Researcher: What surface does this 92-residue minibinder cover on its target, the Thoeris protein ThsB TIR-like domain-containing protein?

Target sequence: MAYRNGVYVAFNGCGTTDPTDSDIKYFNLLKAWSENPNNNFRFVDSHQKTYKVLDSSTKKTLLDRLNERMATSKLLLLIVTENTINSSDIVDHEIKRAILHDELPVIVAYTDKSIVKNVTSEMKNKLPKILQNIVNDKECKILFIPFKMNAIAKAIKDFGVNQVKDKDNGIYTYKDKDSWD

Starting binder: MSMSFTEALELAEKAAKEHIGDDYTIIGANKKYSDKAKELVKKMYPDYEIVFVYKAKKGNVRYYIHVLQKGDEKKIIMVRVENGKFYVKKLQ

Structure prediction before any mutation:
């Protein structure tokens, strides 16, 4: 028996370790929000659930560690920027594993939005192509939110695998939220 | 003993490339899918466990590639659905 409590955060690393050329800065912001005792924002980071450090040069070992982290996750949180459409093989594998094997719900958090009530074609076109196809065929449960602390906090509580069991596949938004500040 | 997700995905993607070609779109797997396709495969191989299902499309045609396992034995079965008709092809 495995309790799925992790939030698996996915983002485009842009083939670089330079934070100014990568969406990792938004992942780092999530961690900073969670570490600040004055914020009402906490999440179990799936990337920190493995404490062993492996010096591995093989793609198989990297994918195996990814799969281990995903197996204890309750949702996939994808940070969406202008870079996200150019997803790497690793991000595509994360999406495939989360949706095709673990049947996790997906939260997509847009860094250029303050409110999301309706999903536009522009918003969908920013997603990795594999995810666009899955969404268009209604093969996942996907919640669209802005990249805002309060929106992400609520989405993590509302949209985990155990909370969405009885929901149909399809697109979700918070239609009644006028502000996340 | 169970086949890993990565191994099953590799087998299914290889089969898809070989038998569907390069212009298909993956649309899902290991999710609820056609009960009829599942029934056809289970009837063909009742002693095998379906360990992975790869869903793809090419135009209006849908493909369900099943990876089956019984102990060390593996089978790969494709169900093609076109115009409401089901076609079953044993790939391995």
């Amino acid at each position: 028996m495995a309790y799925r409590n992790g939030v698996y955060v996915a983002f485009n690393g842009c083939g670089t370790t330079d934070p100014t050329d990568s969406d990792i800065k938004y992942f780092n912001l999530l961690k900073a929000w969670s570490e600040n005792p004055n914020n009402n924002f906490r999440f179990v980071d799936s990337h920190q659930k493995t404490y062993k450090v492996l010096d591995s040069s093989t793609k198989k070992t990297l994918l195996d560690r990814l799969n281990e982290r995903m197996a204890t996750s309750k949702l996939l949180l994808l940070i969406v920027t202008e870079n996200t459409i150019n997803s790497s093989d690793i991000v595509d594998h994360e999406i495939k594993r989360a949706i095709l094997h673990d049947e996790l719900p997906v939260i997509v958090a847009y860094t250029d939005k303050s409110i999301v009530k309706n999903v536009t074609s522009e918003m969908k076109n920013k997603l990795p192509k594999i995810l666009q196809n899955i969404v268009n065929d209604k093969e996942c449960k996907i919640l669209f939110i802005p990249f805002k602390m309060n929106a992400i906090a609520k989405a993590i509580k509302d949209f985990g695998v155990n909370q969405v069991k009885d929901k149909d596949n399809g697109i979700y938004t918070y239609k009644d939220k006028d502000s996340w500040d | 003993m169970s086949m890993s997700f990565t191994e099953a995905l590799e087998l299914a993607e290889k089969a898809a490339k070989e038998h569907i070609g390069d212009d298909y779109t993956i649309i899902g797997a290991n999710k609820k899918y056609s009960d009829k396709a599942k029934e056809l495969v289970k009837k063909m191989y009742p002693d095998y466990e379906i360990v992975f299902v790869y869903k793809a499309k090419k135009g209006n045609v849908r493909y369900y590639i099943h990876v089956l396992q019984k102990g060390d034995e593996k089978k790969i079965i494709m169900v093609r659905v076109e115009n409401g008709k089901f076609y079953v092809k044993k790939l391995q």

Modeller: A mostly helical patch, where the target's hydrophobic L100 and I130 lie among charged residues such as K96, R97, D137 and E139. Every structure and binding outcome here is a computer prediction, not a measurement.

Researcher: With the starting design as the baseline, is T6D an upgrade?

Modeller: No, more of a predicted sidegrade, so the baseline stays. In the binder's first helix, T6 hydrogen-bonds to target N67. Aspartate keeps that bond and adds a salt bridge to target R97, but sits near the target's negative D64. Attraction and repulsion may cancel.

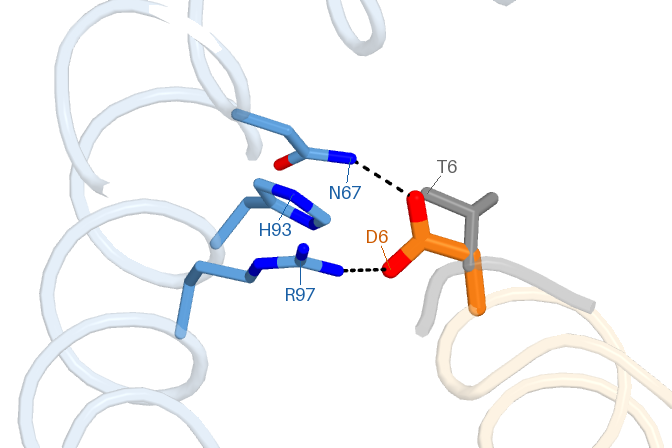
T6D near target N67, H93 and R97, with the old side chain gray, the new one orange and target residues blue. Each close-up shows one of several predicted models, with close polar atoms joined by dashes; a bond that most other predictions lack is treated as absent in the text.

Researcher: Is the L9E variant predicted to be the better binder?

Modeller: No, predicted worse. L9, also in the first helix, rests against target K96. Glutamate could in principle pair with lysine, but no reliable binding arrangement emerges.

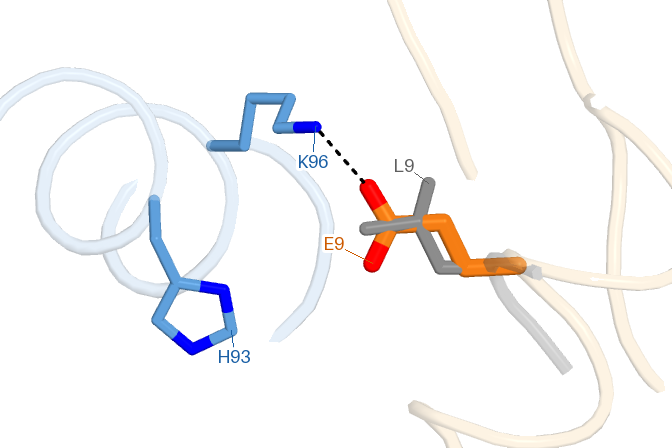
L9E with target H93 and K96.

Researcher: How's binding affected by L9A?

Modeller: Negatively, in the prediction. The binder's placement becomes uncertain. Alanine is probably too short to replace leucine against the hydrocarbon stem of target K96.

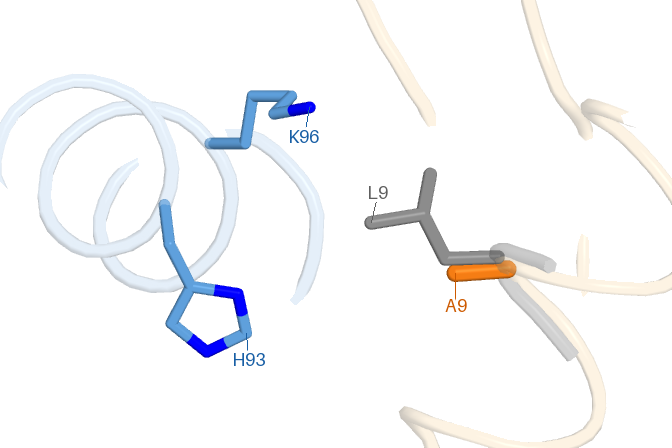
L9A with target H93 and K96.

Researcher: Does F5V bind more tightly than the baseline?

Modeller: No; predicted binding is weaker. The F5 ring, on the first helix, nestles among target H93, K96, R97 and H101. The variant has no dependable fit, perhaps because a short, branched valine cannot span those residues.

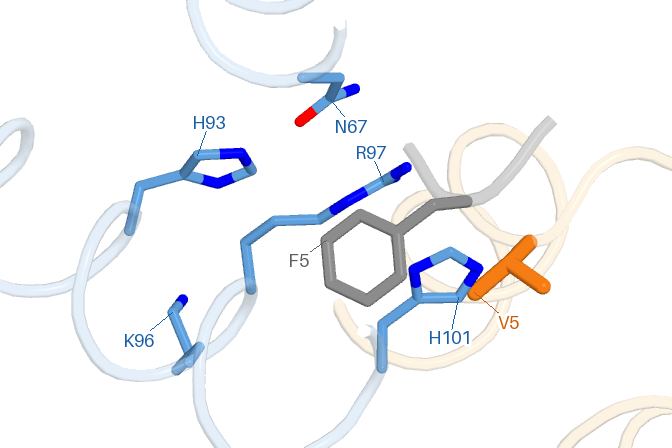
F5V with target N67, H93, K96, R97 and H101.

Researcher: What's your best estimate: does L9Q strengthen, weaken or preserve binding?

Modeller: Weakens it, by this estimate. Glutamine has length without charge, yet the complex is left ill-defined. Taken with glutamate and alanine, this suggests that packing against target K96 needs hydrophobic bulk.

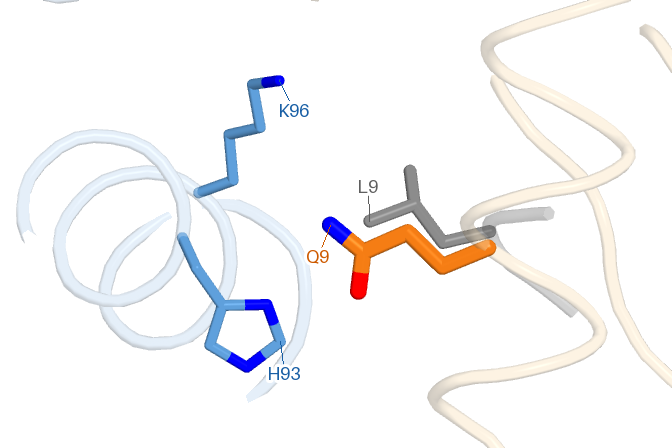
L9Q with target H93 and K96.

Researcher: Is F5E an upgrade?

Modeller: No, a predicted downgrade. Target K96 and R97 offer positive charge, but the variant finds no convincing position. Charge pairing seems a poor substitute for the ring's packing.

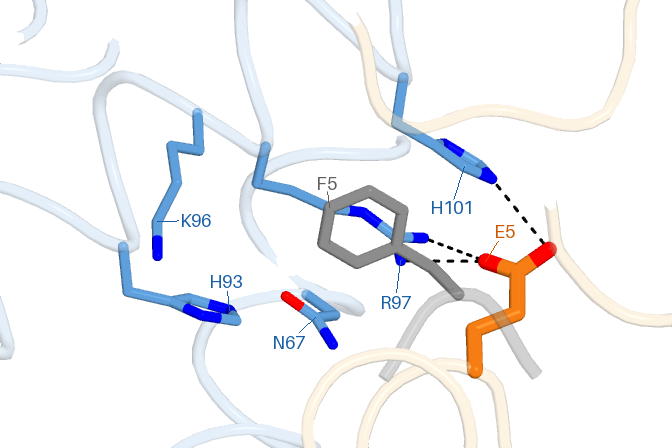
F5E with target N67, H93, K96, R97 and H101.

Researcher: Is F5Q predicted to be the better binder?

Modeller: No, predicted worse. Neutral glutamine also leaves the docking unresolved, which points to the missing ring more than to glutamate's charge.

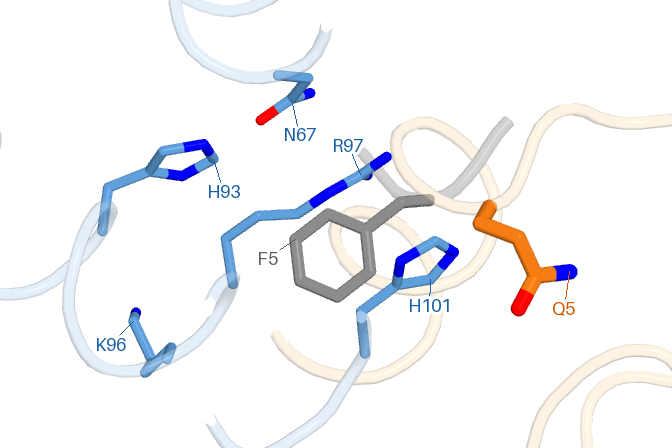
F5Q with target N67, H93, K96, R97 and H101.

Researcher: How does F5M affect binding?

Modeller: Negatively, as modelled. Methionine is hydrophobic, but flexible where phenylalanine is flat and rigid, and its contacts cannot be assigned. Greasiness alone appears insufficient beside target H93 and H101.

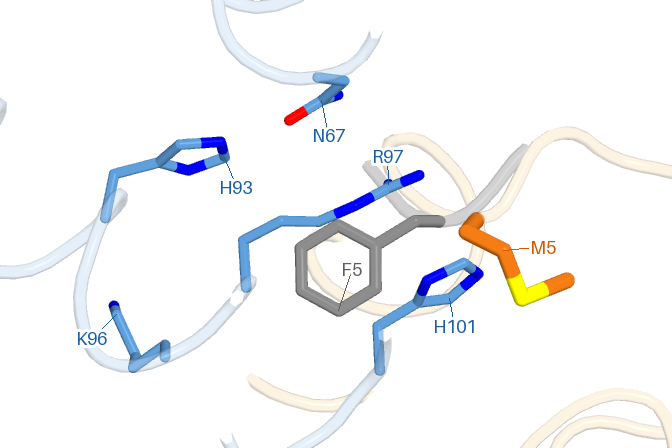
F5M with target N67, H93, K96, R97 and H101.

Researcher: Does F5H hold the target more tightly?

Modeller: No; computed binding is weaker. Histidine keeps a flat ring, yet gives no trustworthy arrangement. It may be too small and polar to stand in for phenylalanine.

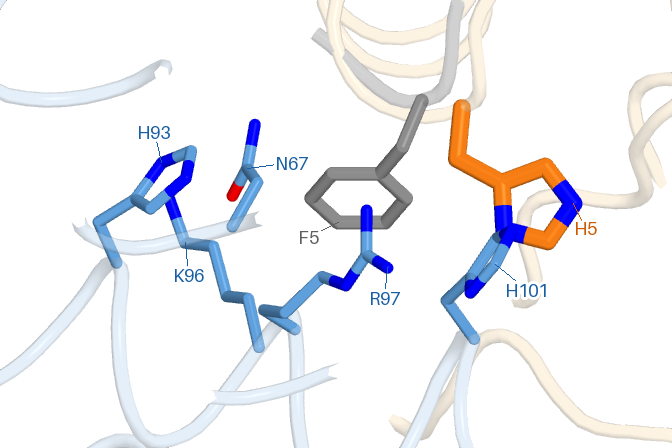
F5H laid onto the earlier design's pose, with target N67, H93, K96, R97 and H101.

Researcher: Would you expect F5Y to strengthen, weaken or preserve binding?

Modeller: Weaken it, by this estimate. Tyrosine adds only a hydroxyl, but the binder's position is again unclear. The site may lack room or a hydrogen-bond partner for that group.

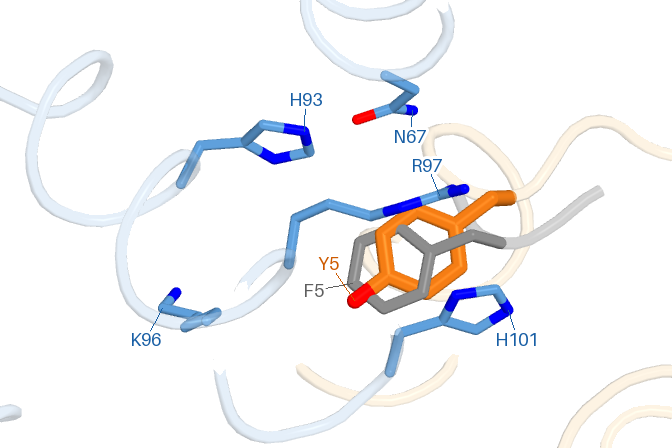
F5Y with target N67, H93, K96, R97 and H101.

Researcher: Is D72N an upgrade?

Modeller: Yes, a large predicted upgrade, and it becomes the baseline. This loop position makes no steady target contact as either residue. Elsewhere, binder I26 gains packing with target K96, binder N30 meets target H101, and binder K32 forms a salt bridge with target E103, while binder I27 leaves target D137. Removing a negative charge may act indirectly, but no contact at position 72 explains the gain.

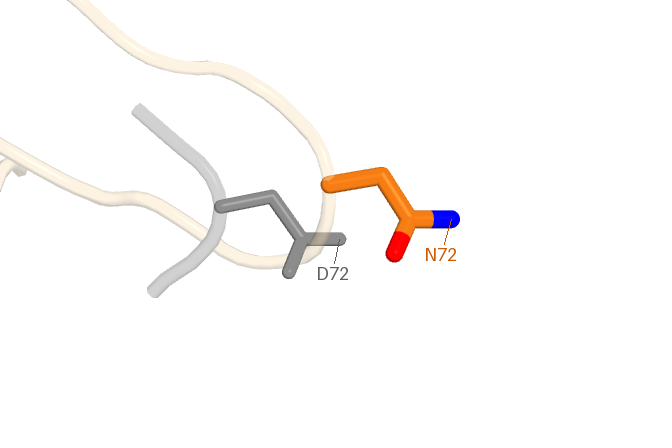
D72N, with no target residue close enough to draw.

Researcher: On that baseline, is F52Y predicted to be the better binder?

Modeller: No, predicted far worse. F52, in the binder's first strand, only grazes target H101, and with tyrosine the binder cannot be placed reliably. Burying a hydroxyl may be costly, though so light a contact doesn't explain so large a loss.

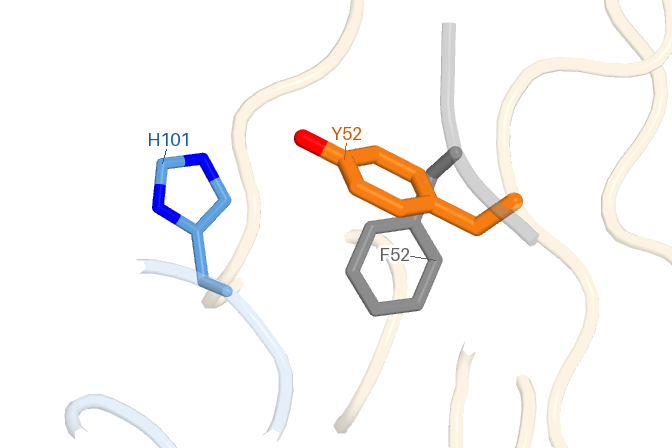
F52Y with target H101.

Researcher: How's binding affected by K55R?

Modeller: Positively, in the prediction, so it joins D72N in the baseline. K55, on the first strand, pairs with target E139 in the starting design but has no steady partner after D72N. Arginine hydrogen-bonds to the backbone of target I99 and L100 and lies against L100. Its broad tip carries several hydrogen-bond donors, which plausibly suits exposed carbonyls near a helix end.

Binder I26 and I27 also gain packing with target I134 and E139 respectively, while binder A29 and N30 give up contacts with target L100.

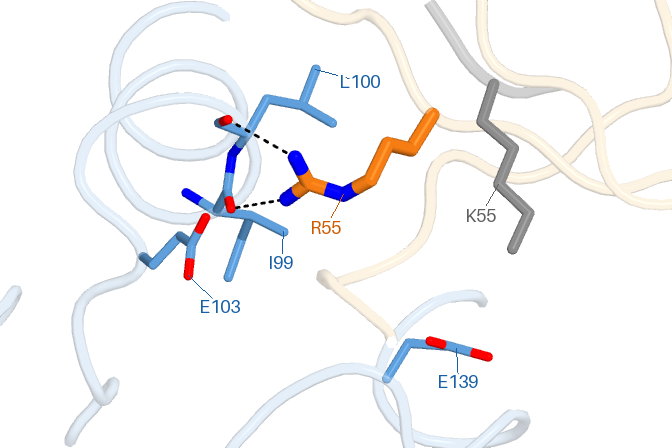
K55R with target I99, L100, E103 and E139.

Researcher: Does E13L bind more tightly than this baseline?

Modeller: No; predicted binding is far weaker. E13, in the first helix, both leans on target K96 and forms a salt bridge with it. Leucine cannot supply the charge, and no credible complex results. That lysine seems to want a hydrophobic neighbour at binder position 9 but an acidic one at 13.

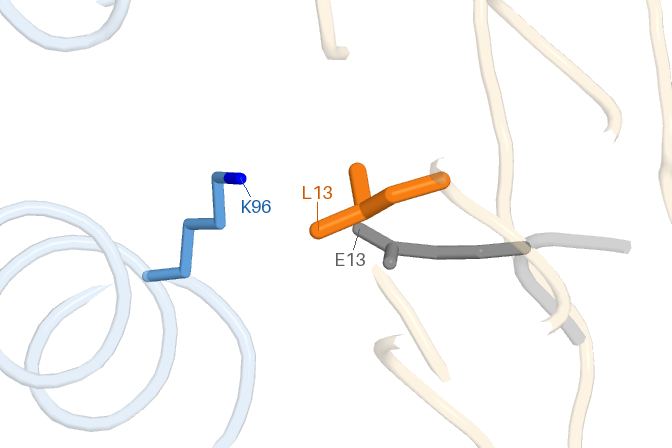
E13L with target K96.

Researcher: What's your estimate for A29M: stronger, weaker or preserved binding?

Modeller: Weaker, by this estimate. In a binder loop, A29 just brushes target E103 and N169. Methionine reaches target K96, L100 and H101 and makes a backbone hydrogen bond with L100, but the binder shifts. Despite new polar contacts elsewhere, binder F5 loses target N67, and binder I26 loses target I130 and I134. The added bulk may displace more useful packing than it supplies.

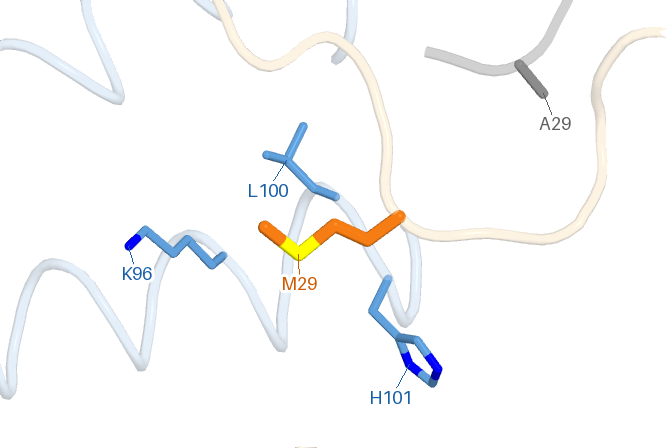
A29M, with the old binder laid onto the new pose, beside target K96, L100 and H101.

Researcher: With K55R+D72N in place, is F5Y an upgrade?

Modeller: No, a large predicted downgrade. Here F5 sits against target N67, H93, R97 and H101, and tyrosine again leaves the binding geometry in doubt. The improved baseline does not appear to accommodate the hydroxyl either.

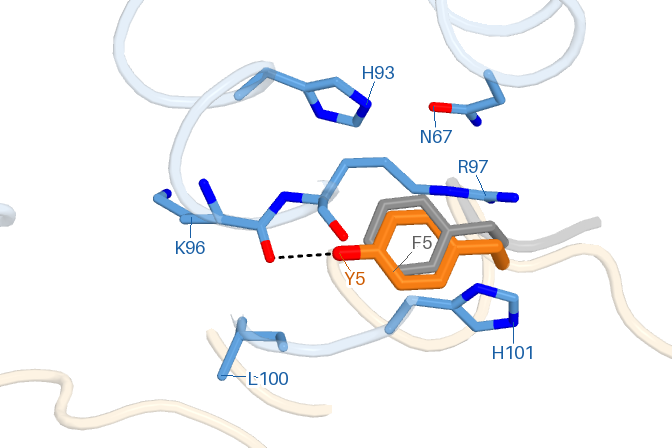
F5Y with target N67, H93, K96, R97, L100 and H101.

Researcher: And is F52Y predicted to be the better binder on this baseline?

Modeller: No, predicted far worse. F52 now presses against target L100, whereas tyrosine meets H101 instead. Binder F5 loses target N67, and the backbone of binder G28 loses its hydrogen bond to target E139. Both F52Y results would fit a position that tolerates a hydroxyl poorly.

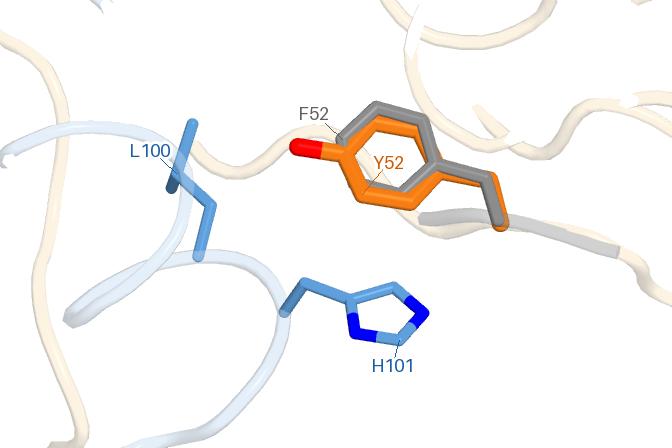
F52Y with target L100 and H101.

Researcher: How's binding affected by S2L?

Modeller: Positively, as computed, and it is carried forward. Neither serine nor leucine holds a steady target contact from this loop at the binder's N-terminus, so the contacts don't explain the improvement.

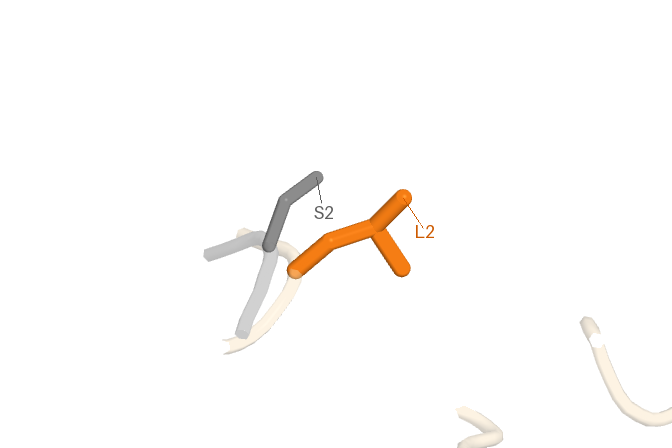
S2L, with no target residue close enough to draw.

Researcher: Which design is best overall?

Modeller: S2L+K55R+D72N, predicted to bind far better than the start, with a confidently modelled interface.

Final binder: MLMSFTEALELAEKAAKEHIGDDYTIIGANKKYSDKAKELVKKMYPDYEIVFVYRAKKGNVRYYIHVLQKGNEKKIIMVRVENGKFYVKKLQ

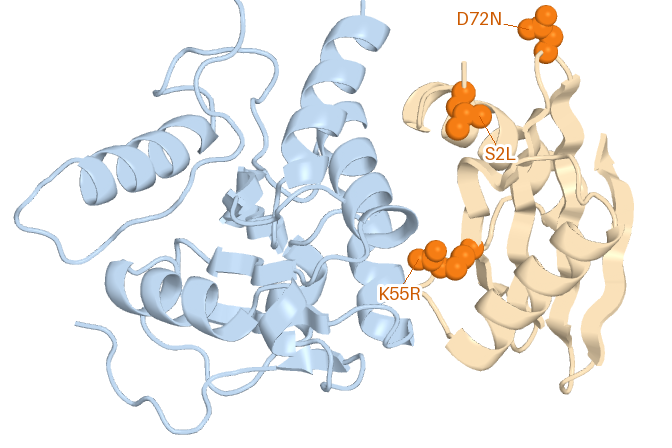
The final complex, with the target pale blue, the binder pale orange and the S2L, K55R and D72N side chains as orange spheres.

Researcher: What does this target want from a binder?

Modeller: In the binder's first helix, the predictions favor phenylalanine at 5 against target N67, H93, R97 and H101, with leucine at 9 and glutamate at 13 sharing target K96. Around target L100, they favor phenylalanine at 52 for packing and arginine at 55 for hydrogen bonds to the target's backbone.

Binder I26 covers the hydrophobic patch of target I99, L100, I130 and I134, while binder G28, K57 and R62 engage target E139, though no variant tests these positions directly. Away from the interface, binder L2 and N72 are favored for reasons that remain unclear.

The predictions argue against small or polar replacements at 5 and 9, methionine at 5, tyrosine at 5 or 52, trading the charge at 13 for leucine, and bulk at 29 that moves the binder off its existing packing.